A nanobody against a zeta toxin family protein

Burying a hydrocarbon surface is favorable, but stripping water from a charged group is costly unless a partner replaces it. The site considered here, on a zeta toxin family protein from Lactobacillaceae, posed both problems at once: leucines and isoleucines from a helix and several strands lay among acidic, basic and amide side chains. All structures and binding outcomes described here were computed, and none was measured in an assay.

Target sequence: MNRDEYEERKSRLDREQLIDGIINNYFDEYRGKNNEKQSIAIFIGGGSGSGKSTLRKKLVDSGELPNCLVIDSDILKKIIPEYSALSEEVPEMAASIVHEESSVMASKLFEKALEEKINFIFDATMKNTGKYEDFFSKLKSNGFQIELIITTVSIETAKSRNRQRFEYLKKSGQPARLVPDNIVEGSHEKVVESFEKLKDLADNWIIIDTEDTSKIVAVKGKICDEQLYQKFIGNDN

Starting nanobody: QVQLQESGGGLVQAGGSLRLSCAASGSILFFRSRGWYRQAPGKQREFVAISSLGAGNYAGSVKGRFTISRDNAKNTVYLQMNSLEPEDTAVYYCNVYYGRKRYWGQGTQVTVSA

Folding the sequences together gives this model.
């Protein structure tokens, strides 16, 4: 399946009903499972190569994060019906081809969790600061506790991790996309910008450095490692 | 509302070990940052250790000797204190940051004799 075939199917009259059905099935596992009065929204942000998804999985497996609904655009791409076929024909482009629809799906999941007051973890790119400001405002208006987790790493390590991941996937015959160095740099800068605007809206936040072993850089109300904090905000050296 | 109860303090000889516990009551999420502070007589309360989300940080004076850990099923955080020195003598307080507030326990006395 190529891009044009996907776009034709996306344009069909029944597309929204199809996508809503997929979202409902994904959401149904979590409906009615919150036993606490306080609903919690956990946002995990970080630049490309900062270890965001690896940390989330580790912490869910260890029980340090709740096993709840995960709103993650990369997960949602894989449940789009055409994604497997796109990945076979155009492995370097499949993720970008479906990205807009996976983002709409993530927003629909957010609205359902907001409406039904379901706990969730949102894997946030933080590219669009205004989007997350809107999300946080809606969550505050609906009585959610907002937790913000930021992963960070040196730009040099982020670039190296992205190149190593590309080479590994390519050699293993899996779909692989090389993220250009300037895109990696931009993603880290945007995360800092978004954090600065969002931190006062969040009830709690933490910055975790993933360079080697996980280290706390700062929490709301306390800078724990001044040197790493200055590197995070762009004051190297 | 969150309530914190420390335990495990006592008298120990220099070079010995103690394990402090901090049990939380109320509805606290597993991932909340939890820490230990201490206050020696006539001194200000000082940072000892903090744990959150598989990560930790320690005051320089205790790094390598103290280890913070968690039991999420019991909603409890621990401070393992090894190679204790008389300078470690203090009241030890646990805390949690929740709802834009920092909550404190009532403290547990640790006394390290020469």
């Amino acid at each position: 399946m190529n891009r044009d075939e996907y776009e034709e199917r996306k344009s069909r009259l029944d597309r929204e009903q199809l996508i809503d059905g997929i979202i409902n099935n994904y959401f149904d596992e979590y409906r009615g499972k919150n036993n606490e009065k306080q609903s919690i929204a956990i946002f995990i942000g970080g630049g490309s190569g900062s270890g965001k998804s690896t940390l989330r999985k580790k912490l869910v497996d260890s029980g340090e994060l709740p096993n709840c609904l995960v709103i993650d655009s990369d997960i949602l791409k894989k449940i789009i019906p055409e994604y497997s076929a796109l990945s076979e024909e155009v492995p370097e482009m499949a993720a970008s081809i479906v990205h807009e629809e996976s983002s709409v799906m993530a927003s629909k999941l957010f609205e359902k969790a907001l409406e039904e007051k379901i706990n969730f973890i949102f894997d946030a790119t933080m590219k669009n600061t205004g989007k997350y400001e809107d999300f946080f405002s809606k969550l505050k208006s609906n009585g959610f506790q907002i937790e913000l987790i930021i992963t960070t790493v040196s730009i040099e390590t982020a670039k190296s991790r992205n190149r190593q991941r590309f080479e590994y996937l390519k050699k293993s015959g899996q779909p692989a996309r090389l993220v250009p160095d300037n895109i990696v740099e931009g993603s880290h800068e945007k995360v800092v910008e978004s954090f600065e605007k969002l931190k006062d809206l969040a009830d709690n936040w933490i910055i975790i450095d993933t360079e080697d072993t996980s280290k706390i850089v700062a929490v709301k109300g306390k800078i724990c490692d001044e040197q790493l904090y200055q590197k995070f905000i762009g004051n190297d050296n | 509302q969150v309530q914190l109860q420390e335990s495990g303090g006592g008298l120990v000889q220099a070079g010995g070990s103690l394990r402090l516990s901090c049990a939380a009551s109320g509805s606290i999420l597993f991932f909340r940052s939890r820490g230990w502070y201490r206050q020696a007589p006539g001194k200000q309360r000082e940072f000892v250790a903090i744990s959150s989300l598989g990560a930790g940080n320690y005051a320089g004076s205790v790094k390598g000797r103290f280890t913070i850990s968690r039991d999420n099923a019991k909603n409890t955080v621990y401070l393992q204190m090894n190679s204790l020195e008389p300078e470690d003598t203090a009241v030890y307080y646990c805390n949690v940051y929740y709802g834009r507030k920092r909550y404190w326990g009532q403290g547990t006395q640790v006394t390290v004799s020469a």

Residues are numbered sequentially along each chain, without an antibody numbering scheme. Each design mutated the incumbent, the best nanobody so far, and was compared with it.

The first design carried Y97H in CDR3, where tyrosine had packed against the target's N204 and K220. Predicted affinity rose sharply, and this became the incumbent. H97 lay against the target's K222, while the neighboring binder residue Y98 gained contact with N204 and a hydrogen bond to E147. The binder's R100 lost its salt bridge to D203 but also escaped the like charge of K140. The smaller ring may have let the loop settle better against this polar edge.

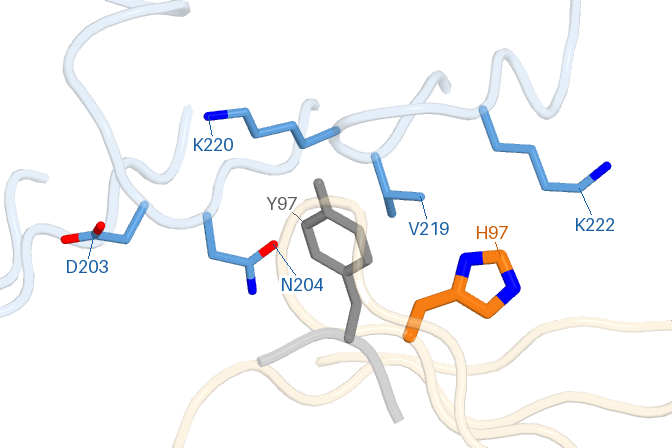
Y97H near target residues N204, K220 and K222, with the old side chain gray, the new one orange and the target's residues blue. The close-ups each come from a single predicted structure, whose polar contacts are dashed; the description keeps to bonds found in a majority of the models.

L53I and G54A were made together in CDR2. The leucine had packed on the target's L59, I149 and I208, and both old residues had backbone hydrogen bonds to E64. The binder was predicted to fall far short of the incumbent, and no reliable pose emerged. Branching near the backbone or the loss of glycine's flexibility might have distorted the loop, but the two could not be separated.

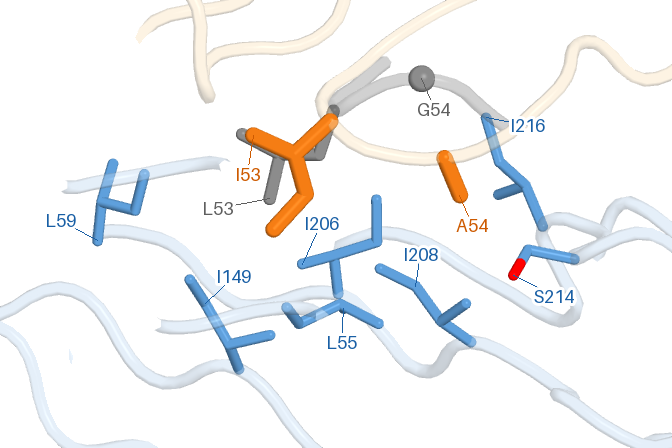
L53I and G54A beside target residues L59, I149 and I208.

L53G alone removed the side chain from that same hydrophobic cluster. The variant showed much poorer predicted binding and could not be placed with confidence. Glycine presumably left the cluster uncovered and loosened the loop.

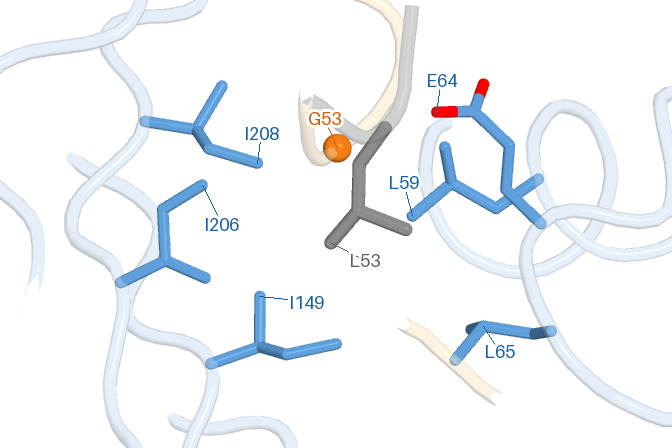
L53G with target residues L59, L65, I149 and I208.

F31D, in CDR1, replaced a phenylalanine that packed on the target's E147 and bonded through its backbone to N204. The modelled grip was looser than before. D31 found no lasting contact, the pose shifted, and the binder's Y98 lost its hydrogen bonds to Q145 and E147. A carboxylate was probably a poor substitute for a ring beside the acidic E147.

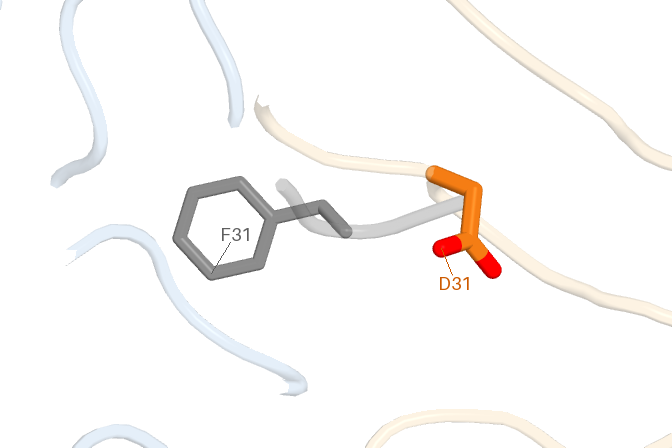
F31D, with the earlier binder superposed on the new pose.

S52M and H97W enlarged a serine that rested on the target's I216 and the histidine that rested on K222. The computed verdict was a loss in affinity. M52 reached I206 and W97 lay on N204, but the binder's L53 lost contact with I208. Either larger side chain could have disturbed the fit.

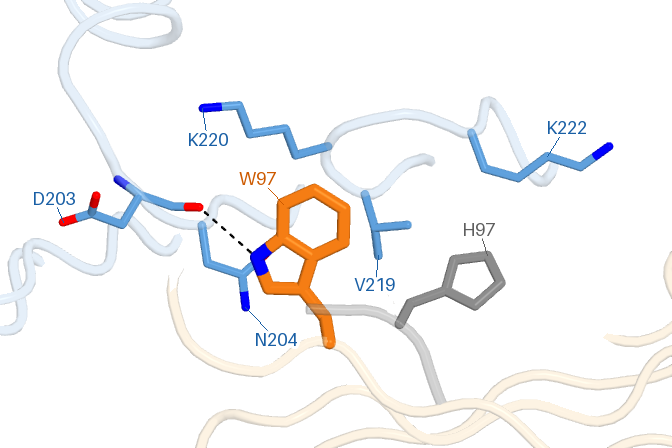
H97W among target residues N204, K220 and K222.

L53Y came with Y98M. The leucine had sat against the target's L59, I149 and I208, while the tyrosine had hydrogen bonded to Q145 and E147 and packed on N204. With these mutations, expected affinity fell steeply, and no dependable pose was found. A hydroxyl among hydrocarbons could have been costly, as could methionine's inability to supply those hydrogen bonds.

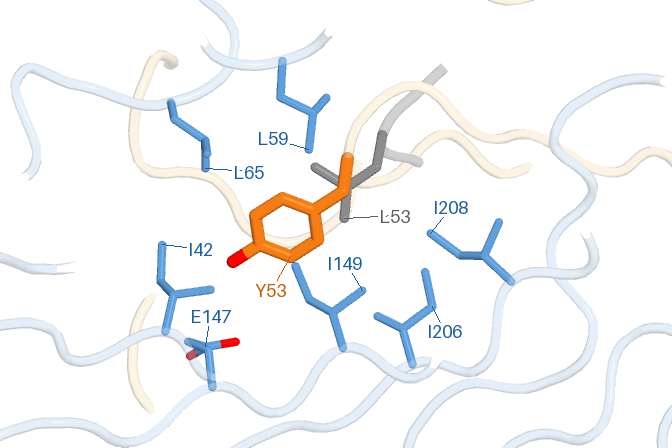
L53Y with target residues L59, I149, I206 and I208.

Y98H put a different ring against the target's Q145, E147 and N204. This binder was predicted to outbind the incumbent, and replaced it. H98 kept both hydrogen bonds and the packing, and added contact with D203. Elsewhere the binder's I50 and A55 reached V219 and I208. A compact ring able to donate and accept hydrogen bonds apparently suited this patch of amides and acids.

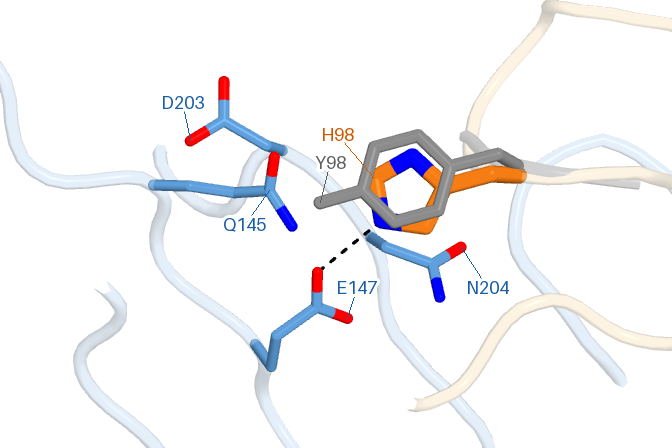
Y98H beside target residues Q145, E147, D203 and N204.

L53F and G54D were combined next. The leucine now touched the target's L59, I149, I206 and I208, while the glycine only grazed K58 and S214. The variant showed better predicted binding, and both mutations were carried forward. In a shifted pose, F53 packed on L55, L59, I149 and I208, D54 formed a salt bridge with K58, and the binder's F30 settled on K58 and S62. The pairing of a nonpolar ring with the cluster and an acid with the adjacent lysine was a plausible explanation, although this design could not apportion the credit.

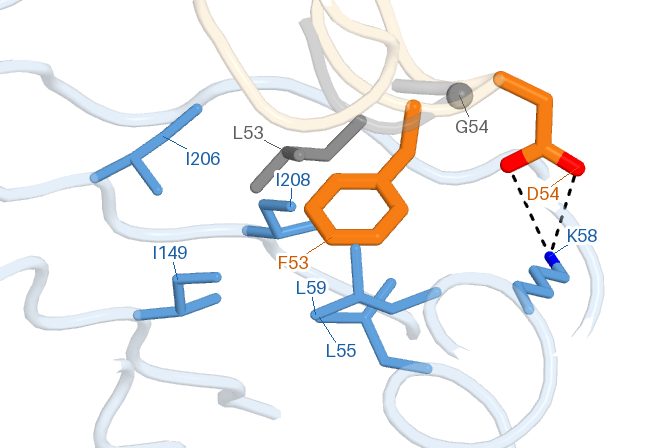
L53F and G54D with target residues L55, K58, L59, I149 and I208.

I28N changed a CDR1 residue that had only brushed the target's E64. Its modelled hold on the target was weaker. N28 packed on E64, but the binder's L29 lost that contact, R70 lost its salt bridge to E64, and R32 lost its hydrogen bond to Q145. The isoleucine may have mattered chiefly in shaping its own loop.

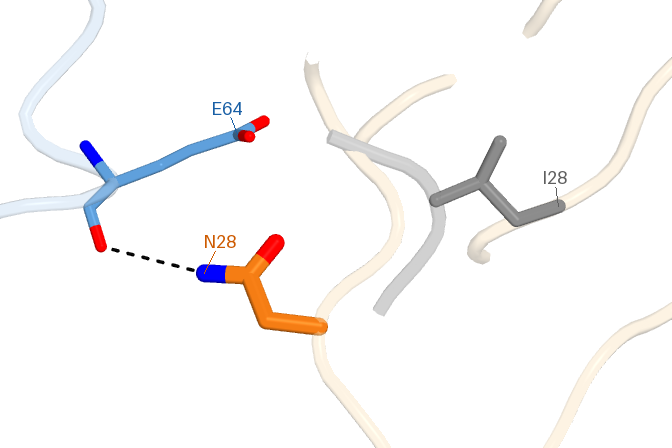
I28N near target residue E64, with the earlier binder superposed on the new pose.

I28N was then paired with S52F, at a serine lying just within reach of the target's I206 and I216. The prediction pointed to a loss in affinity. F52 packed on I149, I206, I208 and I216, but the binder's F30 left K58 and S62, and N28 made only a glancing contact with E36. Since I28N had been unfavorable alone, the new ring evidently did not make up for it.

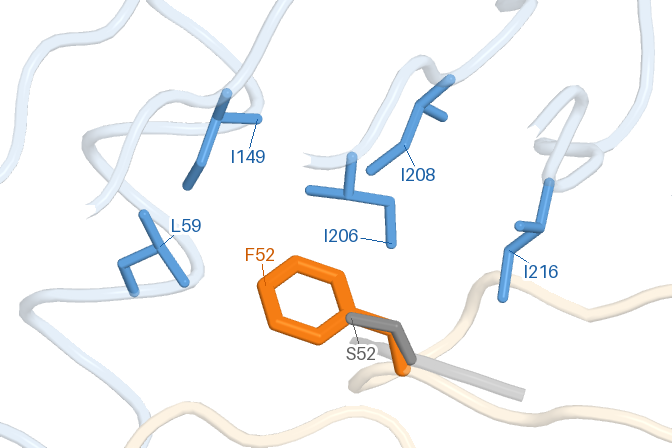
S52F among target residues I149, I206, I208 and I216.

S52F was also combined with R100A. The serine had made little contact, whereas the arginine had formed a salt bridge with the target's D203, bonded to the backbone of G143 and packed on Q145. Predicted affinity decreased. A100 scarcely reached D203. F52 again entered the hydrophobic cluster, the binder's F53 picked up S62 and E64, and F30 again lost K58 and S62. Crowding by adjacent rings, the missing arginine, or both could have been responsible.

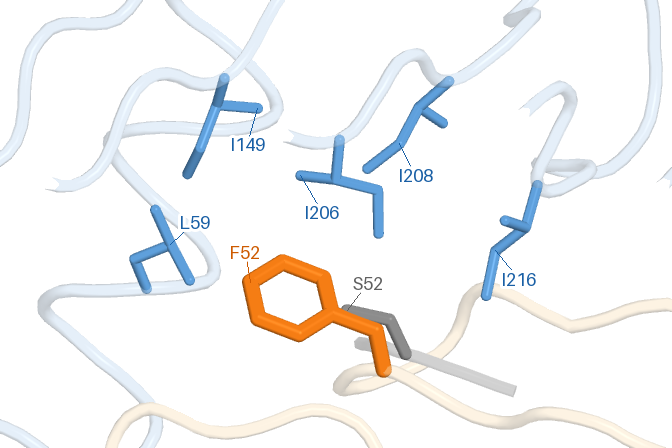
S52F with target residues L59, I149, I206 and I208.

G99N added a side chain in CDR3 where glycine had lightly touched the target's Q145 and E147. The binder underperformed the incumbent in the prediction. N99 gained no firm contact, while the binder's L29, F31 and F47 lost E64, L65 and C224, respectively. The local contacts did not explain this, though the loop may have needed glycine's backbone freedom.

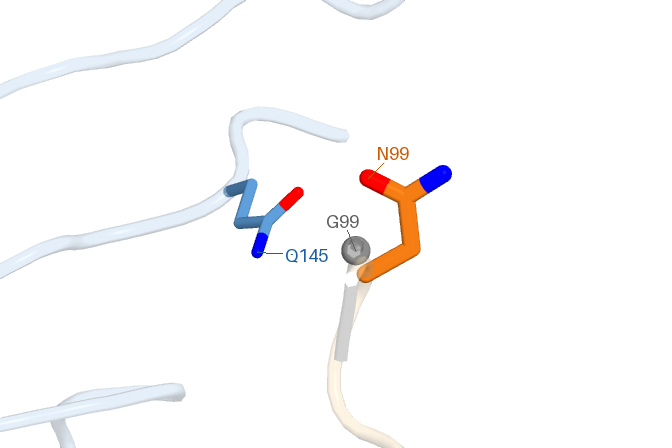
G99N beside target residue Q145.

L29G and G99I removed a leucine that packed on the target's E64 and replaced the same lightly engaged glycine. The variant showed poorer computed binding. G29 hardly touched E64, and although I99 packed on Q145, the binder's R32 and R70 lost their bonds to Q145 and E64. This was consistent with a preference for glycine at 99, but the lost leucine could also have accounted for it.

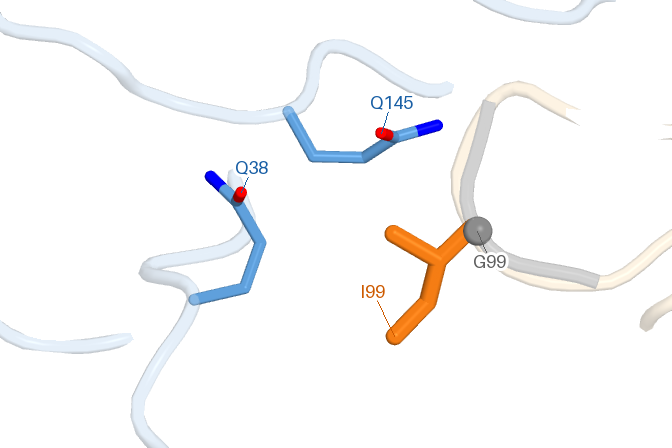
G99I near target residues Q38 and Q145.

F31L altered a ring that by now spanned the target's I42, L59, L65 and E147. The predicted grip slackened. L31 kept I42 and E147 but lost both leucines. Together with F31D, this suggested that the position needed phenylalanine's size as well as its nonpolar character.

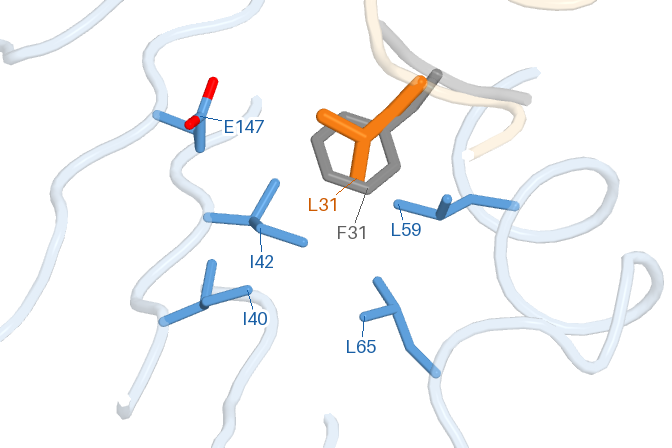
F31L with target residues I42, L59, L65 and E147.

D54N exchanged the aspartate paired with the target's K58 for a neutral amide of nearly the same shape. The calculation indicated a large loss in affinity. N54 only skimmed K58 and S214, and the salt bridge was gone. With shape so little changed, charge was very likely what this position contributed.

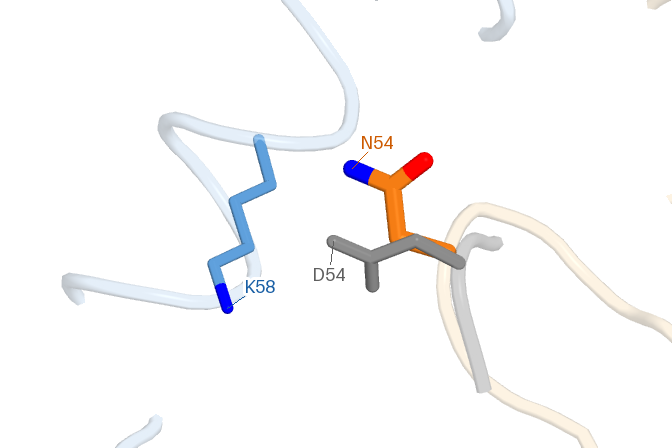
D54N beside target residue K58.

The best design overall therefore carried L53F, G54D, Y97H and Y98H, and was predicted to bind far better than the starting nanobody, with a confidently modelled interface.

Final nanobody: QVQLQESGGGLVQAGGSLRLSCAASGSILFFRSRGWYRQAPGKQREFVAISSFDAGNYAGSVKGRFTISRDNAKNTVYLQMNSLEPEDTAVYYCNVHHGRKRYWGQGTQVTVSA

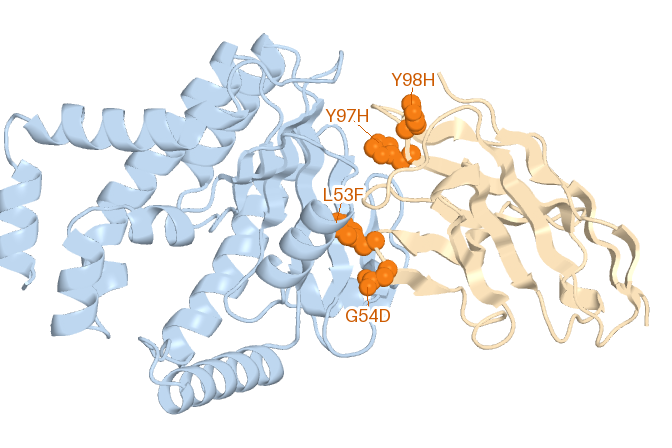
The final complex, with the target pale blue, the binder pale orange and the side chains that differ from the start as orange spheres.

The predictions favored a binder that covered the hydrophobic center and matched the charges around it. At binder position 53 they favored leucine or, alongside D54, phenylalanine against the target's L59, I149 and I208. They favored an acid at 54 for the target's K58, and phenylalanine at 31 across I42, L59 and L65. Histidine was preferred to tyrosine at 97 and 98, along the polar edge around the target's N204. The binder's R32 and R100 paired with E147 and D203, and I50 covered I216 and V219, though none was tested alone.

The predictions disfavored stripping the side chain from binder position 53, neutralizing 54, shrinking or charging 31, and placing asparagine at 28 or 99. Bulk at 52, tried only with other mutations, never produced a better design despite its added packing. New contacts in one loop were repeatedly accompanied by losses elsewhere, so the whole interface was a better guide than the mutated residue alone.